Student: The target is a protein containing a translation elongation factor EFG/EF2 domain: MTEPRRFPPHPIRGVHVLRVPRGNCAPYINVTLDFEPAPEGFVFEAVDGVLDDWEWPEDVPSFLNHLVAGIEEELRHEDYGVVVATRAVLRHARAHQVDSGEYSFMLGGKYAVQEALGRAFGLTRRERGLH

The starting binder is a nanobody: QVQLVESGGGVVQPGRSLRLSCAASGSSGIIRFSGWYRQAPGKQRELVASISDGGGRTNYADSVKGRFTISRDNSKNTMYLQMNSLKPEDTAVYYCYAIMYPANGGGRFWLEIYWGQGTQVTVSS

This is the structural model for those sequences.
Amino acid sequence: MTEPRRFPPHPIRGVHVLRVPRGNCAPYINVTLDFEPAPEGFVFEAVDGVLDDWEWPEDVPSFLNHLVAGIEEELRHEDYGVVVATRAVLRHARAHQVDSGEYSFMLGGKYAVQEALGRAFGLTRRERGLH
Amino acid sequence: QVQLVESGGGVVQPGRSLRLSCAASGSSGIIRFSGWYRQAPGKQRELVASISDGGGRTNYADSVKGRFTISRDNSKNTMYLQMNSLKPEDTAVYYCYAIMYPANGGGRFWLEIYWGQGTQVTVSS
Repeated sequence: MTEPRRFPPHPIRGVHVLRVPRGNCAPYINVTLDFEPAPEGFVFEAVDGVLDDWEWPEDVPSFLNHLVAGIEEELRHEDYGVVVATRAVLRHARAHQVDSGEYSFMLGGKYAVQEALGRAFGLTRRERGLH
Repeated sequence: QVQLVESGGGVVQPGRSLRLSCAASGSSGIIRFSGWYRQAPGKQRELVASISDGGGRTNYADSVKGRFTISRDNSKNTMYLQMNSLKPEDTAVYYCYAIMYPANGGGRFWLEIYWGQGTQVTVSS
């Protein structure tokens, strides 16, 4: 029996998701994450100074909690077929007063996972199905 | 349960100083960010100062820059606001806040914000 692959198989650092609005209703996204092997499950951390440019501290819990939810939800998507053994580390995040929110941070988390999976395995596992 | 307790408010003359304290109790979490808001009668609450958990980043409202200094003493789990050169316009109820991250999370990690009950600062001749 072939064991499912663990994500990440090795440290994947400097995953930067940048989306700058170019039209109506486009979210601003600017987060930088590392993904590191963990013994089991999902762990999230943020480095000291991660929000040095953040001006609205009361929004931090909501925005970051949605970032974390996006990461974990995407990692557990059945199409990838990976064992989640992941420590996600937030290195930097910025928010835009108008174009950032809970949804933009959730998307940032999902996009960061998609990028990290591409780096780890070369192709999205959704395109190949599950083994 | 986390509780924030402010102290140090009072009535002072213009040009004098006050030092506000905000002590956190009952917490097993890690404070990531903390700071002070104030609300004057008939006005909206405004951010006065904030400080990151490492103490490396501070932010101040323009109206208090150069007069107020925020600091933390992690050994006492206490945050301070030194208010120098006080003006009548500084009269308000001052509220501390803290954003906390669980210290011991084997499961999901999430942040919460906590508020103090407020302390009155009155600057009048």

How does it sit?

Tutor: The structures and outcomes here are all computed, with no binding measured. Numbering runs sequentially along each chain, not by an antibody scheme.

The binder's CDR3 loop lies along a target helix, touching Pro57, Glu58, Val60, Pro61, Leu64 and Asn65, and reaches a strand at Val43 and Phe44. The binder's framework residues Tyr37 and Leu47 meet the start of that helix, while CDR1 and CDR2 face an acidic target stretch from Ala46 to Asp53.

Student: The first round is L111I. Binder Leu111 rests against target Pro61 and Leu64, and its backbone hydrogen-bonds to Asn65. What happens?

Tutor: Little difference is expected, so the start remains the parent, our best design so far. Isoleucine keeps those contacts and also leans on Asn65, suggesting that either hydrophobic shape fits.

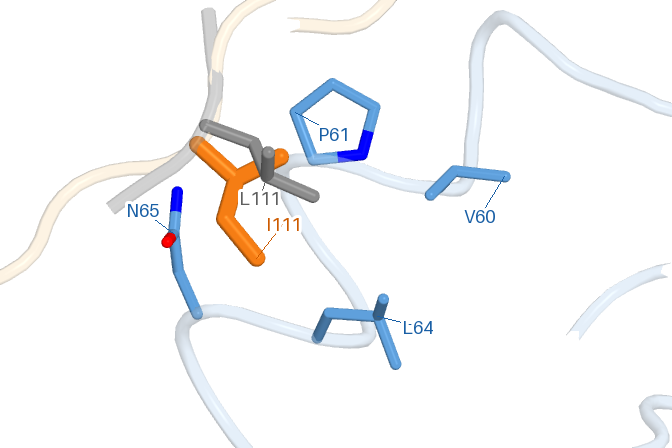
L111I is shown by target Pro61, Leu64 and Asn65, with the old side chain gray, the new one orange and target residues blue. In every panel, a dashed line is a polar contact in that particular model; only those that persist from model to model count as bonds in the text.

Student: What about R108M/L111R? It changes the same leucine, plus Arg108, which has no steady target contact.

Tutor: The pair is expected to hurt. The binder can no longer be placed reliably. A charge beside target Pro61 and Leu64 may be unfavorable, though neither change is isolated.

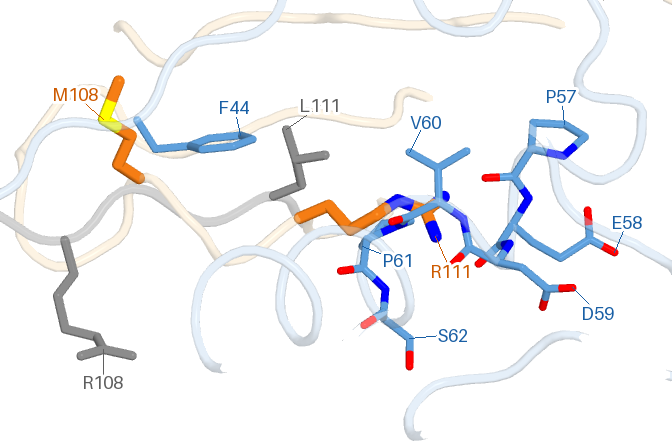
L111R and R108M are overlaid on the parent's pose, near target Phe44, Val60 and Pro61.

Student: Next is R32K/I99L/R108K/L111Y. Binder Arg32 hydrogen-bonds to the backbone of target Ala46 and Val47, and binder Ile99 touches target Pro57, Val60 and Pro61.

Tutor: This is also expected to hurt, and the binding geometry becomes uncertain. Tyrosine might crowd the helix, but the three conservative changes could matter too.

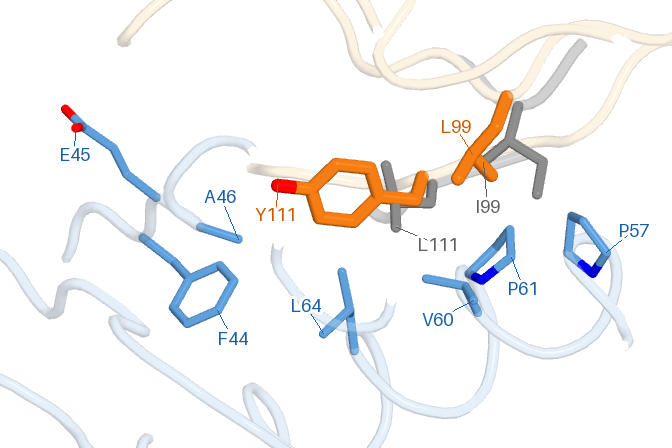
L111Y and I99L appear with target Pro57, Val60, Pro61 and Leu64.

Student: And R108H/W110S, where binder Trp110 lies against target Asn65?

Tutor: Expect it to hurt. No dependable pose emerges. Losing the broad tryptophan ring is a plausible cause, although the histidine cannot be ruled out.

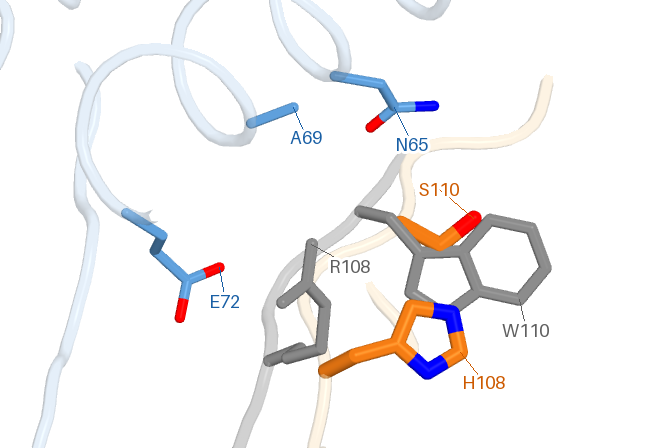
W110S and R108H are drawn with target Asn65, Ala69 and Glu72.

Student: How about I31V/F33Q/S52N/I113M? In the binder, Ile31 and Ser52 lack steady contacts, Phe33 grazes target Leu51, and Ile113 touches target Glu58.

Tutor: Together they are expected to help, and all four enter the parent. Gln33 and Met113 reach target Pro57, with the methionine still on Glu58, while Val31 stays out of contact. Binder Asn52 hydrogen-bonds to target Asp52. Fuller helix coverage and an amide facing an acid may both contribute.

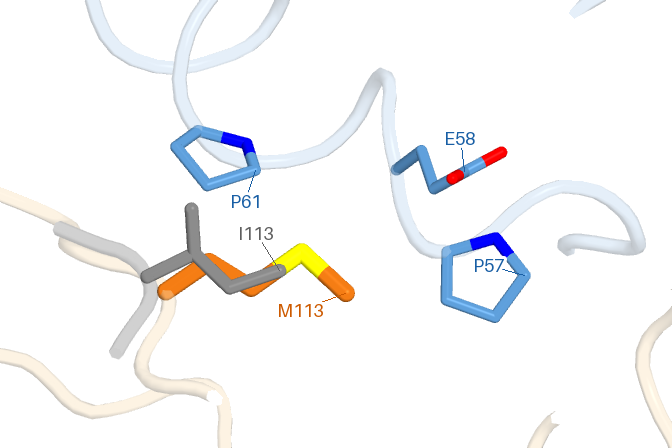
I113M is shown beside target Pro57, Glu58 and Pro61.

Student: Then M113W replaces that methionine on target Pro57 and Glu58.

Tutor: That is expected to hurt badly. With this change alone the binder has no reliable placement, probably because the rigid ring is too large for a space that accepts flexible methionine.

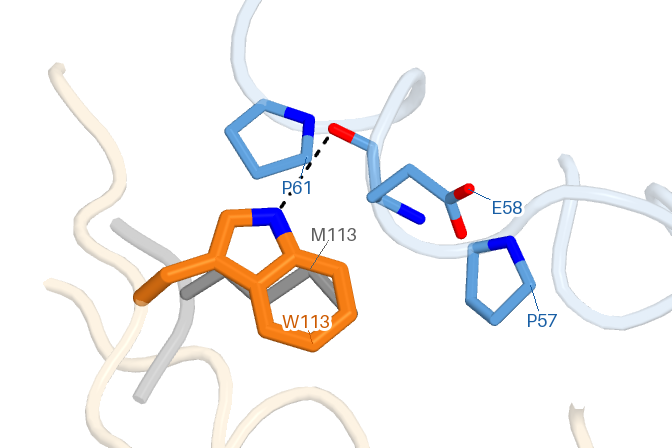
M113W appears with target Pro57, Glu58 and Pro61.

Student: What of D53T/L111A/E112Q/M113S? Besides the two helix contacts, it changes Glu112, which brushes target Pro61, and Asp53, which bonds to target Gly49's backbone near the like charges of Asp48 and Asp52.

Tutor: The predicted result is about even, so the parent stays. Ala111 keeps target Pro61 and the backbone bond to Asn65, while the other three only skim the surface. Reduced repulsion, or binder Tyr101 newly touching target Leu64, may offset the lost packing.

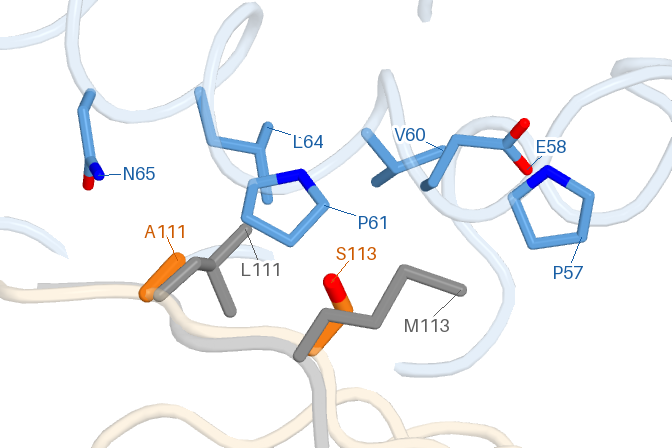
L111A and M113S are drawn along target Pro57, Glu58, Pro61 and Asn65.

Student: S28V changes a CDR1 serine with no steady target contact. How does it fare?

Tutor: It is expected to help and is carried forward. Valine makes no steady contact either, and a salt bridge that the parent has from binder Arg108 to target Glu72 disappears. The contacts don't explain this gain.

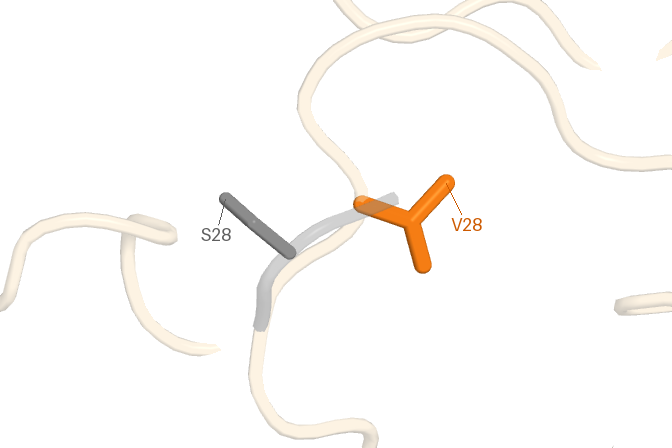
S28V is shown with no target residue close enough to draw.

Student: And R57S? Binder Arg57 now lies against target Asp52 and forms a salt bridge with it.

Tutor: No real change is expected, and arginine stays. Serine hydrogen-bonds to the same aspartate, so a polar partner seems sufficient without the charge.

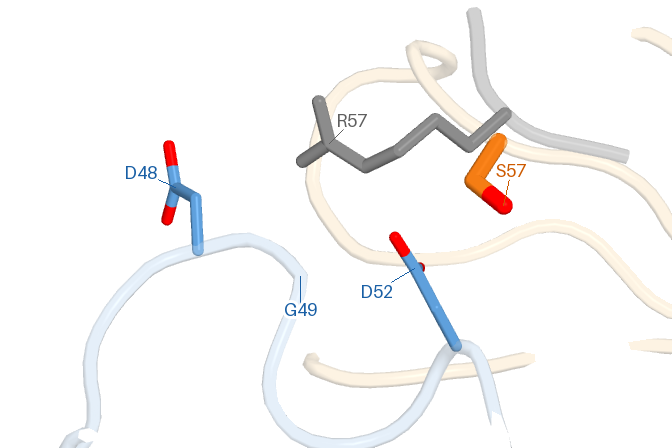
R57S appears near target Asp48, Gly49 and Asp52.

Student: R57H/F109V/W110Y/L111Q revisits three positions and adds Phe109, which now touches target Phe44, Asn65 and Val68.

Tutor: This set is expected to hurt a great deal, leaving no trustworthy pose. Three consecutive CDR3 residues become smaller or more polar, which probably erodes their hydrophobic contact with the strand and helix.

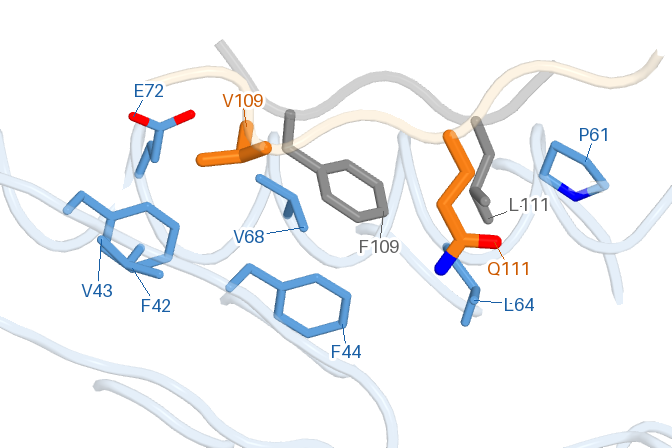
F109V and L111Q are shown with target Phe44, Pro61, Leu64 and Val68.

Student: What about R32G/D53H/Y97I/F109Y? Binder Tyr97 rests on target Pro57. Binder Arg32 now also salt-bridges target Asp48, which binder Asp53 adjoins, and Phe109 sits as before.

Tutor: These too are expected to hurt severely, and the placement is unresolved. Glycine removes a bonding side chain and Tyr109 brings a hydroxyl to a largely nonpolar patch, but any of the four could be responsible.

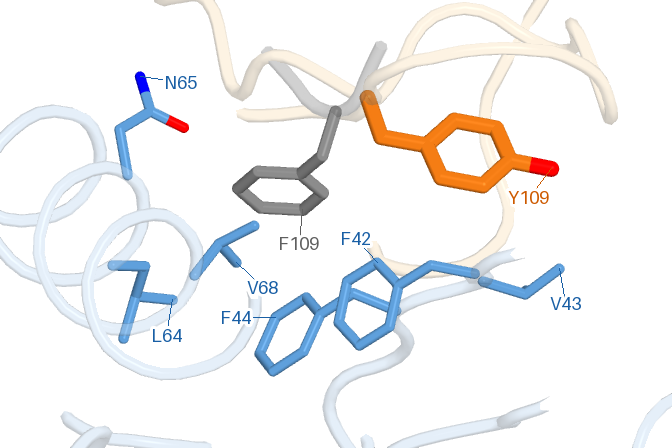
F109Y is drawn among target Phe44, Asn65 and Val68.

Student: R32L/G56R changes that arginine on target Ala46, Val47 and Asp48, along with binder Gly56, which has no steady contact.

Tutor: The pair is expected to help and joins the parent. Leu32 nestles against target Ala46, Val50 and Leu51, while binder Tyr101 picks up a bond to Ala46's backbone. Arg56 finds no steady partner. Leucine plausibly suits the hydrophobic residues within this acidic stretch, though Arg56's charge could contribute from a distance.

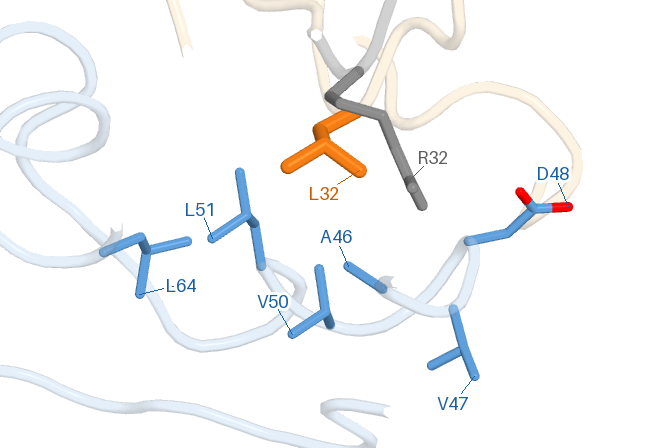
R32L is shown with target Ala46, Asp48, Val50 and Leu51.

Student: And N52F, where binder Asn52 hydrogen-bonds to target Asp52?

Tutor: Phenylalanine is expected to hurt. It touches the aspartate but cannot hydrogen-bond through its side chain, so this acidic loop appears to prefer a polar neighbor here.

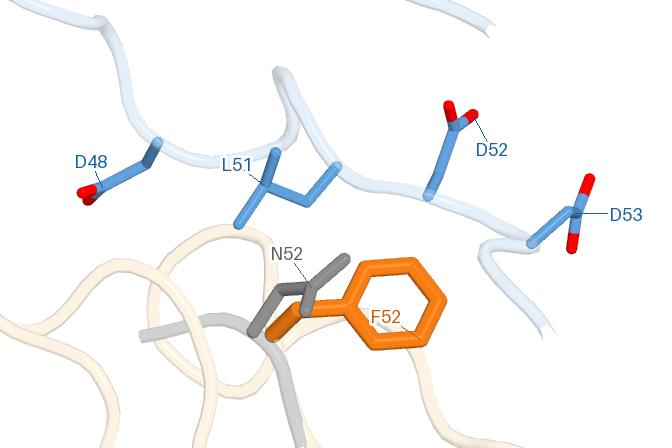
N52F appears beside target Asp48, Leu51, Asp52 and Asp53.

Student: G54S changes a CDR2 glycine that only just reaches target Asp48. What follows?

Tutor: Serine is expected to help, and it is kept. It bonds to Asp48 through both backbone and side chain. Binder Asn52 switches its bond from target Asp52 to Asp48, and binder Asp53's backbone joins in. Surrounding one carboxylate with hydrogen-bond donors likely explains the gain.

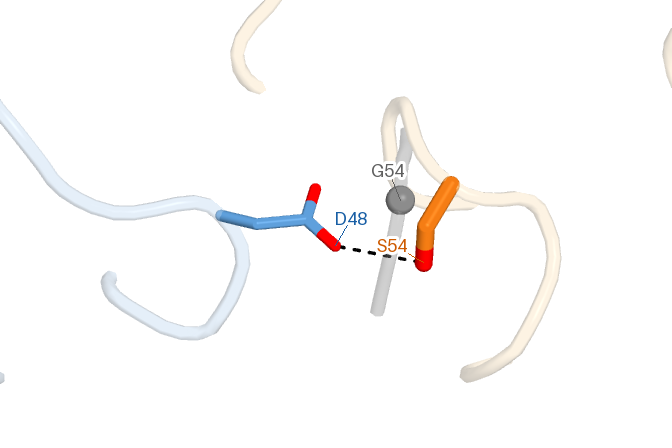
G54S is drawn with target Asp48.

Student: How about R108P, at the CDR3 arginine that lacks a steady partner?

Tutor: It is expected to be neutral, so the parent stands. Proline also stays out of contact. Binder Tyr37 gains a hydrogen bond to target Glu58, without evident benefit.

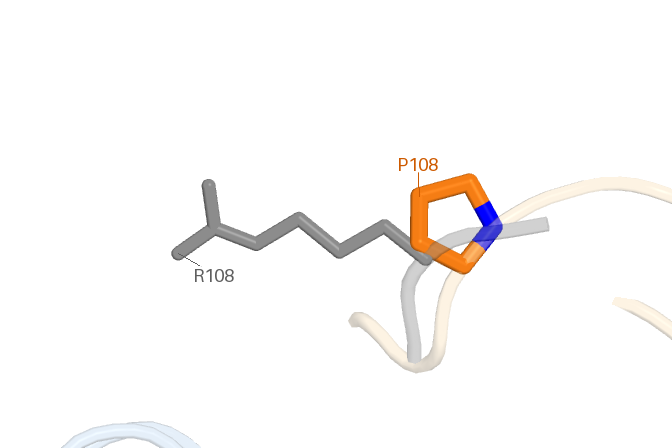
R108P is shown with no target residue within drawing range.

Student: Next is Y101F/L111R. Binder Tyr101 bonds to target Ala46's backbone, and binder Leu111 still meets target Pro61, Leu64 and Asn65.

Tutor: Expect this to hurt greatly. As in the earlier round with Arg111, no convincing pose is found. That points toward charge on a hydrophobic surface, although losing the tyrosine hydroxyl may add to it.

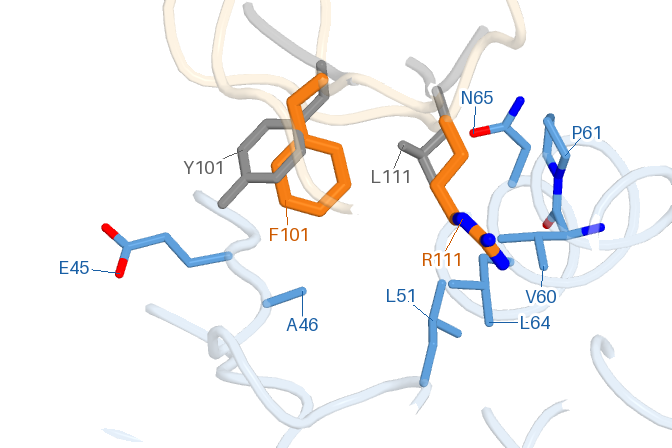
L111R and Y101F are overlaid on the parent's pose, by target Ala46, Pro61 and Leu64.

Student: And Y101F/F109L, pairing that tyrosine change with one at Phe109, which lies on target Phe44 and Val68?

Tutor: It is expected to hurt. Phe101 touches target Phe44 but loses the Ala46 bond, while Leu109 keeps both partners and adds target Phe42. Binder Leu32 also loses target Val50, and binder Arg57 its bond to target Asp52's backbone. The new packing may not repay these losses, but the two changes cannot be separated.

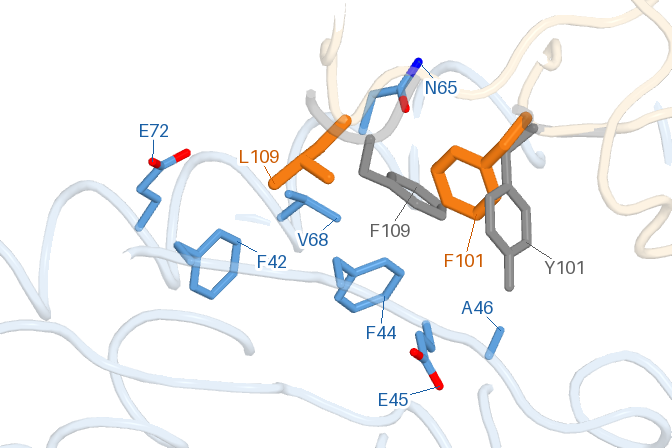
F109L and Y101F appear with target Phe42, Phe44, Ala46 and Val68.

Student: Which design comes out best?

Tutor: The parent carrying S28V/I31V/R32L/F33Q/S52N/G54S/G56R/I113M, predicted to be far better than the start and with a confidently modelled interface: QVQLVESGGGVVQPGRSLRLSCAASGSVGIVLQSGWYRQAPGKQRELVASINDSGRRTNYADSVKGRFTISRDNSKNTMYLQMNSLKPEDTAVYYCYAIMYPANGGGRFWLEMYWGQGTQVTVSS

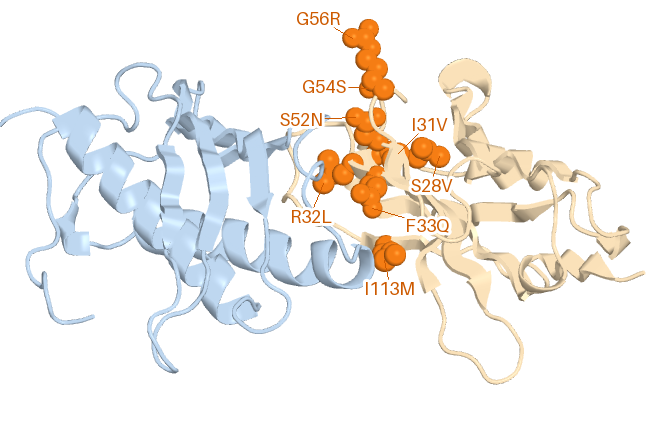
The final complex has the target in pale blue and the binder in pale orange, with side chains that differ from the start as orange spheres.

Student: So what does this target want from a binder?

Tutor: The predictions favor hydrophobic cover over the target's helix and neighboring Phe44, supplied by binder Tyr97, Ile99, Phe109, Trp110, Leu111 and Met113. Position 111 accepts leucine or isoleucine, and even alanine in one combination.

Along the acidic stretch they favor mixed chemistry. Binder Leu32, which arrives together with Arg56, covers target Ala46, Val50 and Leu51, and binder Tyr101 bonds to the target backbone. Small polar side chains, binder Asn52 and Ser54, gather around target Asp48. Binder position 57 tolerates serine and 108 tolerates proline, while Val28 is favored for reasons the contacts leave open.

They argue most directly against tryptophan at binder position 113 and phenylalanine at 52. With less certainty, because the changes come in groups, they also disfavor charged, polar or bulky residues at 111, and replacing the aromatic side chains at 101, 109 and 110.